The target was an HPr domain-containing protein from bacteria.

Target sequence: MTRPARPRARGVVRQTLVIQNVSGLHARAAAKLVQLCEKYKSSIKLIRGRSSANAKSIMGVMMLEAARGARLTVVARGADASPCVRAIARLIDGKFGEAK

Starting antibody Fv: VH: EVQLVESGGGLVQPGGSLRLSCAASGFTISNYFMNWVRQAPGKGLEWVGEISSGRTEYTTHYAESVKGRFTISRDDSKNSLYLQMNSLKTEDTAVYYCARERVEFESPTSMHIVMDPWGQGTTVTVSS VL: DIVMTQTPLSLSVTPGQPASISCKSSQSVLLSDGNYSLNWVLQKPGQSPQRLIYEASNRYSGVPDRFSGSGSGTDFTLKISRVEAEDVGVYYCMQLWDLPTFGQGTKLEIK

A model of the two together, with the target as the first chain:
Amino acid sequence: MTRPARPRARGVVRQTLVIQNVSGLHARAAAKLVQLCEKYKSSIKLIRGRSSANAKSIMGVMMLEAARGARLTVVARGADASPCVRAIARLIDGKFGEAK
Amino acid sequence: EVQLVESGGGLVQPGGSLRLSCAASGFTISNYFMNWVRQAPGKGLEWVGEISSGRTEYTTHYAESVKGRFTISRDDSKNSLYLQMNSLKTEDTAVYYCARERVEFESPTSMHIVMDPWGQGTTVTVSS
Amino acid sequence: DIVMTQTPLSLSVTPGQPASISCKSSQSVLLSDGNYSLNWVLQKPGQSPQRLIYEASNRYSGVPDRFSGSGSGTDFTLKISRVEAEDVGVYYCMQLWDLPTFGQGTKLEIK
């Protein structure tokens, strides 16, 4: 049986996402991202260029200074890594619930 | 007034093909995962598949029952979602819904994943 | 795949009487914050599905307080304390922990 997606390692998921909201990953958006990530047991790293942050650390996330259009690579490790990354993608794509 | 409207349903013979469309208004689908869900006559809801946003490279996942026969695509410039159905079987007879998947916030500290809105459906009948 | 199993598949209820619908998941849908990624939706006759309950026990805005949800482990319950005519339709549990899956549905009718 052939699957379209292939795991890179057991329990590790990697995905690149693009910040969509006008204000970018500011305090409110960062708080929402951290809160969503806290719903999952996986460890989650956010990578922007040469910088990285623990996705469950609000200060770390804010220090990425990810503006609209910034590419964030999400790396999640754990049994719930796949649903975790899917949830993060939905949050970012939906502009953290912001109108613009 | 967010809305999804499906179209393109009809009668088709087994082995045939059909393409369904889903037009969105009141929101921009480019920001969301989109889903197809179907309901056979007198039966329950069955998830058909999903397509991610262009920022996640339009990755797709399908229910095993349709894998290899159905293809989900989207045209964000037309705010539209599509389902190409090939090698149709009588078991594919159903009302087909499109639905948006998103994060909803009930407070600054509370959120959940929801499938909302749903379209009104378009009927596909696969019969000799 | 996470299989959702509903019981009963059909209910016939006298108006004003309670109704109870069970849903079991084949594996955990528990999030690390203690909530469950388990939703209830209602499909009224001739309509598309509409949302009722999120995270096992929380009503969406506009859903009457006679609807309540609960659950623990892999067992979930939707209760209607006093069934009204407008409650007829098919109730589905749905998990959104991973790729969506639905229970078979429970058809609620008025006697």

All structures and outcomes here were computed, so each verdict describes the quality of a predicted interface and none was checked by experiment.

Round 1 made E101K in the heavy chain (HC) and D33E in the light chain (LC), each chain numbered sequentially, and was expected to hurt badly. In the starting design, HC E101 formed salt bridges with target R86 and R90, and LC D33 formed one with target K39. The variant could not be placed reliably. A lysine facing arginines probably caused repulsion, although the longer LC side chain may also have mattered.

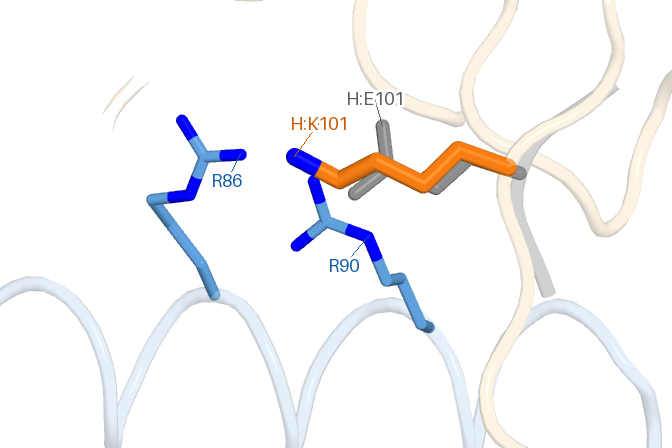
HC E101K overlaid on the earlier pose beside target R86 and R90, with the old side chain gray, the new one orange and target residues blue. Each close-up shows one of several predicted models, with close polar atoms joined by dashes; the text goes by what most predictions agree on, which may be fewer bonds.

Round 2 paired HC Y32V with HC V103A, which was expected to hurt greatly relative to the start. HC Y32 had no consistent target contact, whereas HC V103 rested against target R90 and L91. No dependable binding mode emerged. Alanine may have been too small to fill that space, though the tyrosine could have supported its own loop.

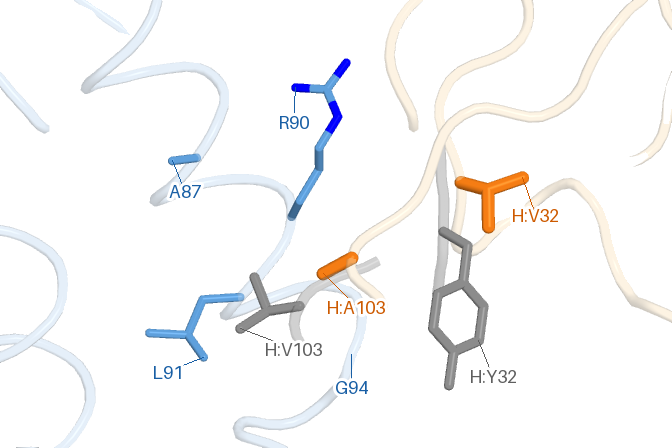
HC V103A and Y32V, with target A87, R90, L91 and G94.

HC F105W and HC T109S, in round 3, were expected to hurt severely. HC F105 had lain against target K32, L91, F96 and G97, while HC T109 only grazed target Q35. The variant's position was uncertain, but the larger indole plausibly did not fit where the phenyl ring had.

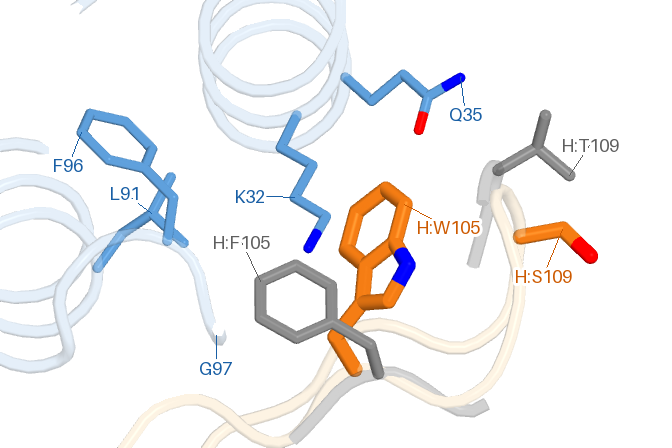
HC F105W and T109S, with target K32, Q35, L91, F96 and G97.

Round 4 tried HC F105Y with LC D98A and was expected to hurt substantially, leaving the start as the current lead. The complex could not be modelled with confidence. Tyrosine would have added a hydroxyl near nonpolar target L91 and F96, while alanine removed an acid that had brushed target S82, P83 and R86. Either could have been responsible.

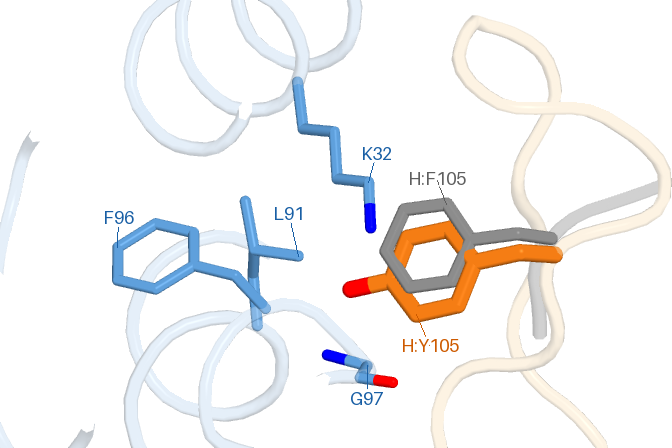
HC F105Y near target K32, L91, F96 and G97.

In round 5, HC R102Y and HC S110K were expected to help. Neither CDR-H3 position held a steady target contact before or after. Elsewhere, HC F33 gained packing against target D93, and HC R55 exchanged its hydrogen bond to target Q20 for bonds to the backbones of target V18 and D93. An indirect effect on loop shape was possible, but direct contacts did not explain the gain. Both substitutions entered the current lead.

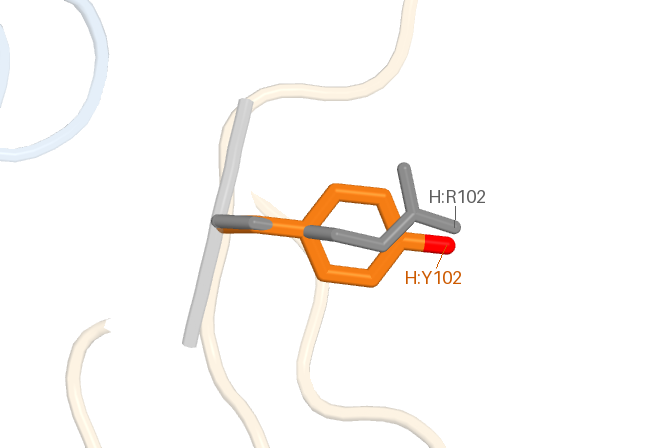
HC R102Y, with no target residue near enough to draw.

Round 6 combined LC L31Y and LC W97D, a pair expected to hurt heavily. In the current lead, LC L31 touched target Y40, and LC W97 covered target D80 and P83. The variant had no trustworthy placement. Aspartate would have removed a broad packing surface and set one acid beside another, while tyrosine may have crowded target Y40.

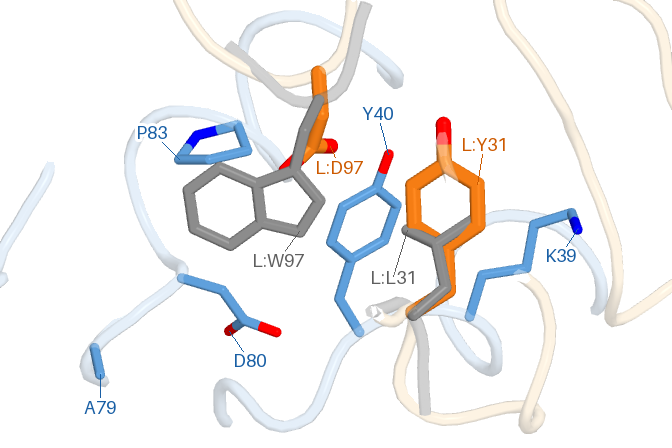
LC W97D and L31Y overlaid on the earlier pose, with target K39, Y40, A79, D80 and P83.

HC S52A and HC S53R followed in round 7 and were expected to hurt sharply. Both CDR-H2 serines lay by target D93, with HC S52 scarcely reaching it and HC S53 hydrogen bonding to it. Although arginine could in principle pair with aspartate, no convincing complex formed in the model. The site probably suited a short hydrogen-bond donor better.

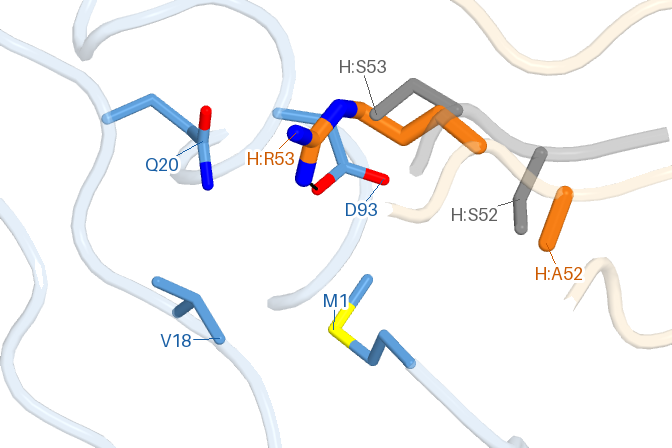
HC S53R and S52A, with target M1, V18, Q20 and D93.

Round 8 introduced HC M111P and LC S32A, which together were expected to help. HC M111 had packed against target K32 and L36; proline met target Q35, L36 and K39 and kept the backbone hydrogen bond to K39. LC A32 preserved the serine's backbone bond with target K39 and extended its packing from target K39 and Y40 to K41. HC V103 also reached target L36, although HC contacts with target Q15, V18 and D93 were lost. Proline may have steadied CDR-H3, but neither substitution was tested alone. Both were carried forward.

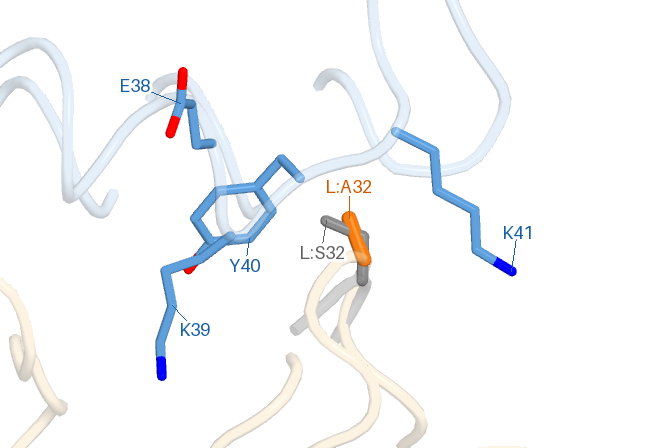
LC S32A beside target E38, K39, Y40 and K41.

With HC R55L and HC P111I, round 9 was expected to hurt considerably against this new lead. Leucine packed against target Q20, which the arginine had only skimmed. Isoleucine retained the contacts with target L36 and K39 but lost Q35, and LC D33 stopped packing against target K39. These modest shifts did not fully explain so large a setback, though losing proline's rigidity may have contributed.

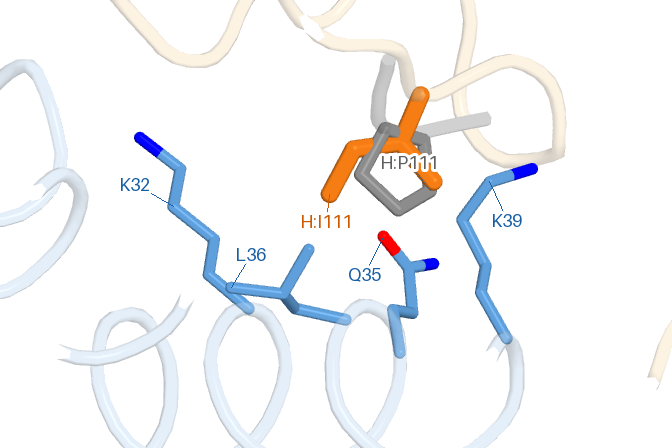
HC P111I with target K32, Q35, L36 and K39.

Round 10 brought HC E101P and LC L99S and was expected to hurt badly. Proline still touched target R90 but could not keep the salt bridge, and serine hardly reached target R86, where leucine had packed. HC E50 also lost its salt bridge to target R86, and HC V103 its contact with target R90. A regained hydrogen bond between HC R55 and target Q20 apparently could not offset the losses around both arginines.

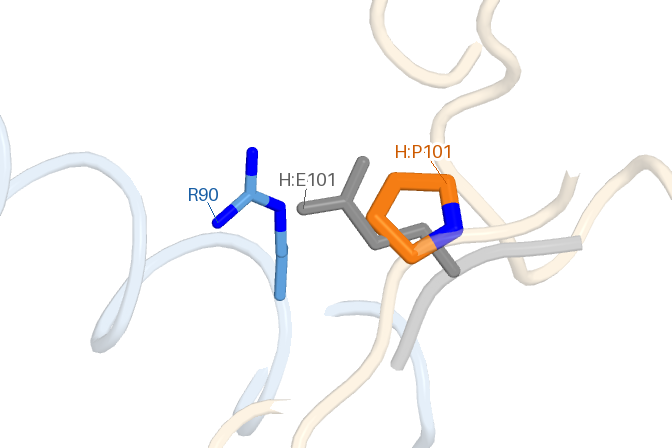
HC E101P next to target R90.

The substitutions in round 11, HC F105Q and LC A32D, were expected to hurt greatly. Glutamine kept the contact with target K32 but lost target L91, suggesting that the ring's hydrophobic packing mattered. Aspartate kept all of the alanine's contacts without gaining a salt bridge to either nearby lysine. Elsewhere, LC L99 left target R86, while LC D1 paired with target R3 and HC R55 bonded to target Q20.

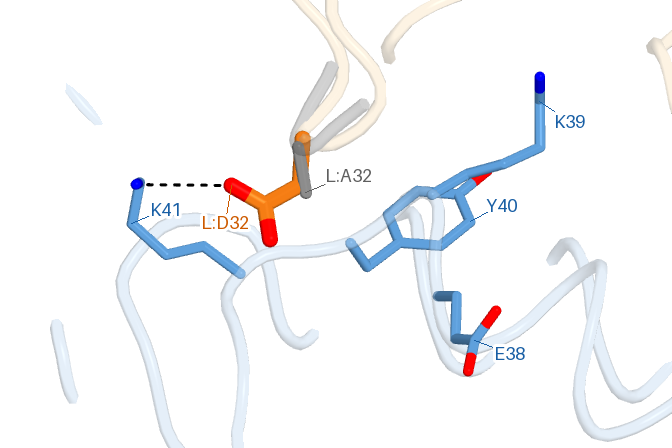
LC A32D beside target E38, K39, Y40 and K41.

Round 12 altered CDR-L3 through LC W97R and LC D98W, and the combination was expected to hurt markedly. LC position 97 traded packing against target D80 and P83 for a salt bridge to D80. LC position 98 gave up its salt bridge to target R86 to lie against P83, and LC D33 lost packing with target K39. The new ion pair seemed a poor replacement for the original arrangement.

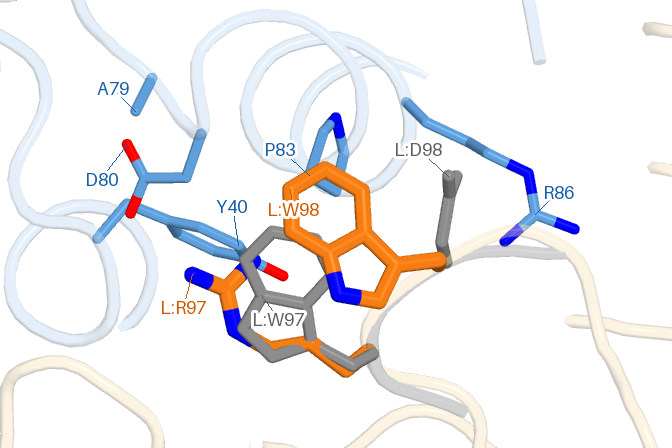
LC D98W and W97R, with target Y40, A79, D80, P83 and R86.

HC V103Y and LC A32P made up round 13 and were expected to hurt severely. No reliable pose was found. Tyrosine was probably too bulky for the valine's place among target L36, R90 and L91. Proline, which lacks an amide hydrogen and restricts the backbone, may also have disrupted the bond between LC A32 and target K39.

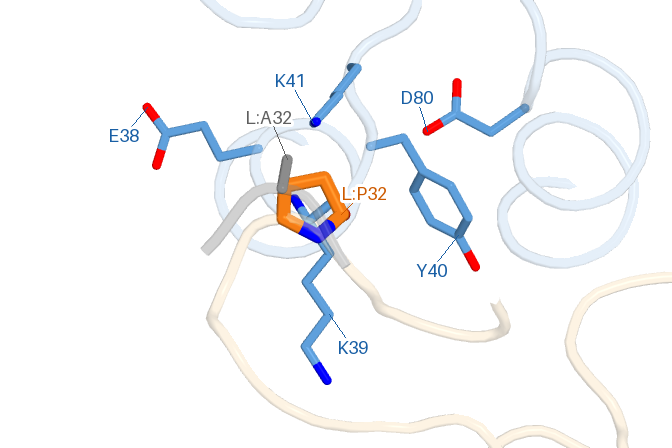
LC A32P with target E38, K39, Y40, K41 and D80.

In round 14, HC E101Q with LC D33W was expected to hurt a great deal. The original acids had formed salt bridges with target R90 and K39, respectively, and the variant could not be positioned confidently. Glutamine kept roughly the same shape without the charge, while tryptophan removed a charge and added bulk. As in round 1, the acids looked important, but their effects could not be separated.

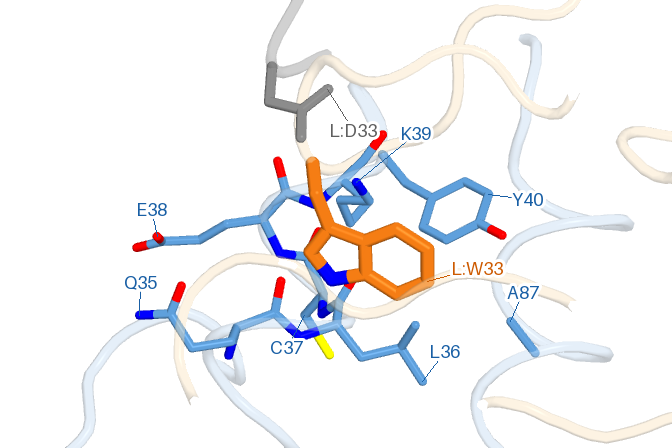
LC D33W overlaid on the earlier pose, with target Q35 through Y40 and A87.

Round 15 tested HC S53E and LC A32S, which were expected to hurt substantially. The binding mode was left unresolved. Serine at LC 32 had made the same backbone bond to target K39 as alanine in earlier designs. Suspicion therefore fell more on the glutamate, which replaced a hydrogen-bond partner of target D93 with a like charge.

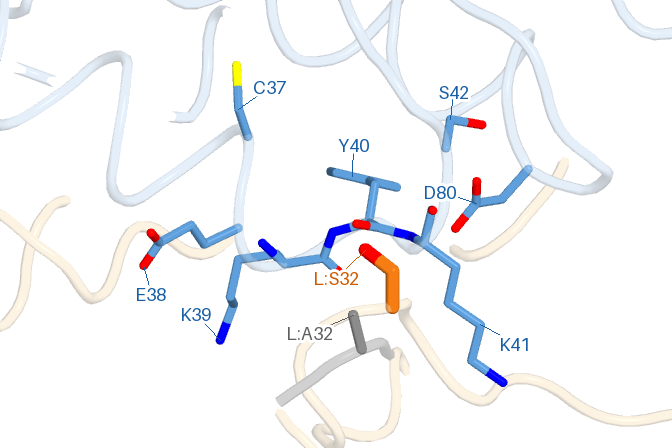
LC A32S overlaid on the earlier pose, with target C37 through S42 and D80.

LC D33K and LC L99H, in round 16, were expected to hurt heavily. The aspartate's salt bridge and packing with target K39 disappeared, and lysine only brushed target E38, consistent with repulsion from K39. Histidine made only a glancing contact with target R86, where leucine had packed. The current lead stayed unchanged.

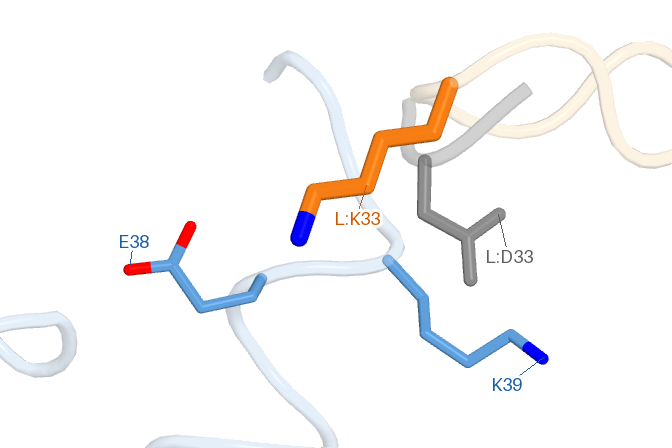
LC D33K near target E38 and K39.

The best design overall came from round 8 and carried HC R102Y, HC S110K, HC M111P and LC S32A. Together these were expected to help greatly over the start, although the modelled interface was only moderately confident.

Final sequence: VH: EVQLVESGGGLVQPGGSLRLSCAASGFTISNYFMNWVRQAPGKGLEWVGEISSGRTEYTTHYAESVKGRFTISRDDSKNSLYLQMNSLKTEDTAVYYCAREYVEFESPTKPHIVMDPWGQGTTVTVSS VL: DIVMTQTPLSLSVTPGQPASISCKSSQSVLLADGNYSLNWVLQKPGQSPQRLIYEASNRYSGVPDRFSGSGSGTDFTLKISRVEAEDVGVYYCMQLWDLPTFGQGTKLEIK

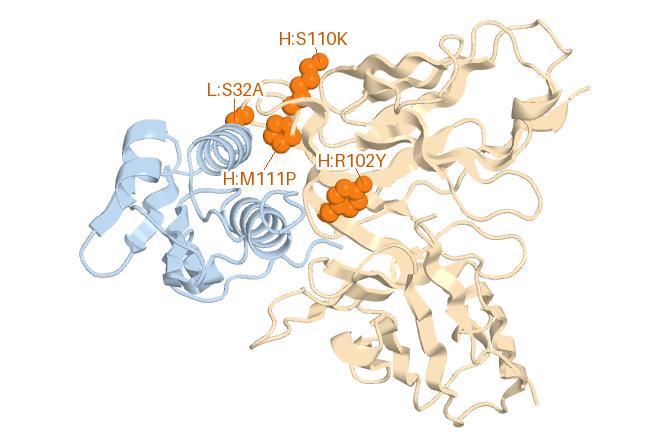
The whole final complex, with the target pale blue, the binder pale orange and side chains differing from the start as orange spheres.

The predictions favored acids facing the target's basic residues: HC E50, HC E101 and LC D98 around target R86 and R90, and LC D33 and LC E55 at target K39. They also favored closely fitted nonpolar side chains, with HC V103, F105, P111 and I113 across the helices bearing target L36, A87 and L91. HC F33 against target A89 and R90, LC W97 over target P83 and LC L99 against target R86 extended that packing. Small residues suited the edges, with HC S53 hydrogen bonding to target D93 and LC A32 pairing its backbone with target K39. HC Y102 and K110 were favored as a pair despite making no steady contact.

Because every round changed two residues, the preferences at single positions remained inferences. The predictions argued against removing or reversing the salt-bridging acids, resizing HC V103, making HC F105 larger or more polar, replacing LC W97 with a charge, and putting long charged side chains at HC 53.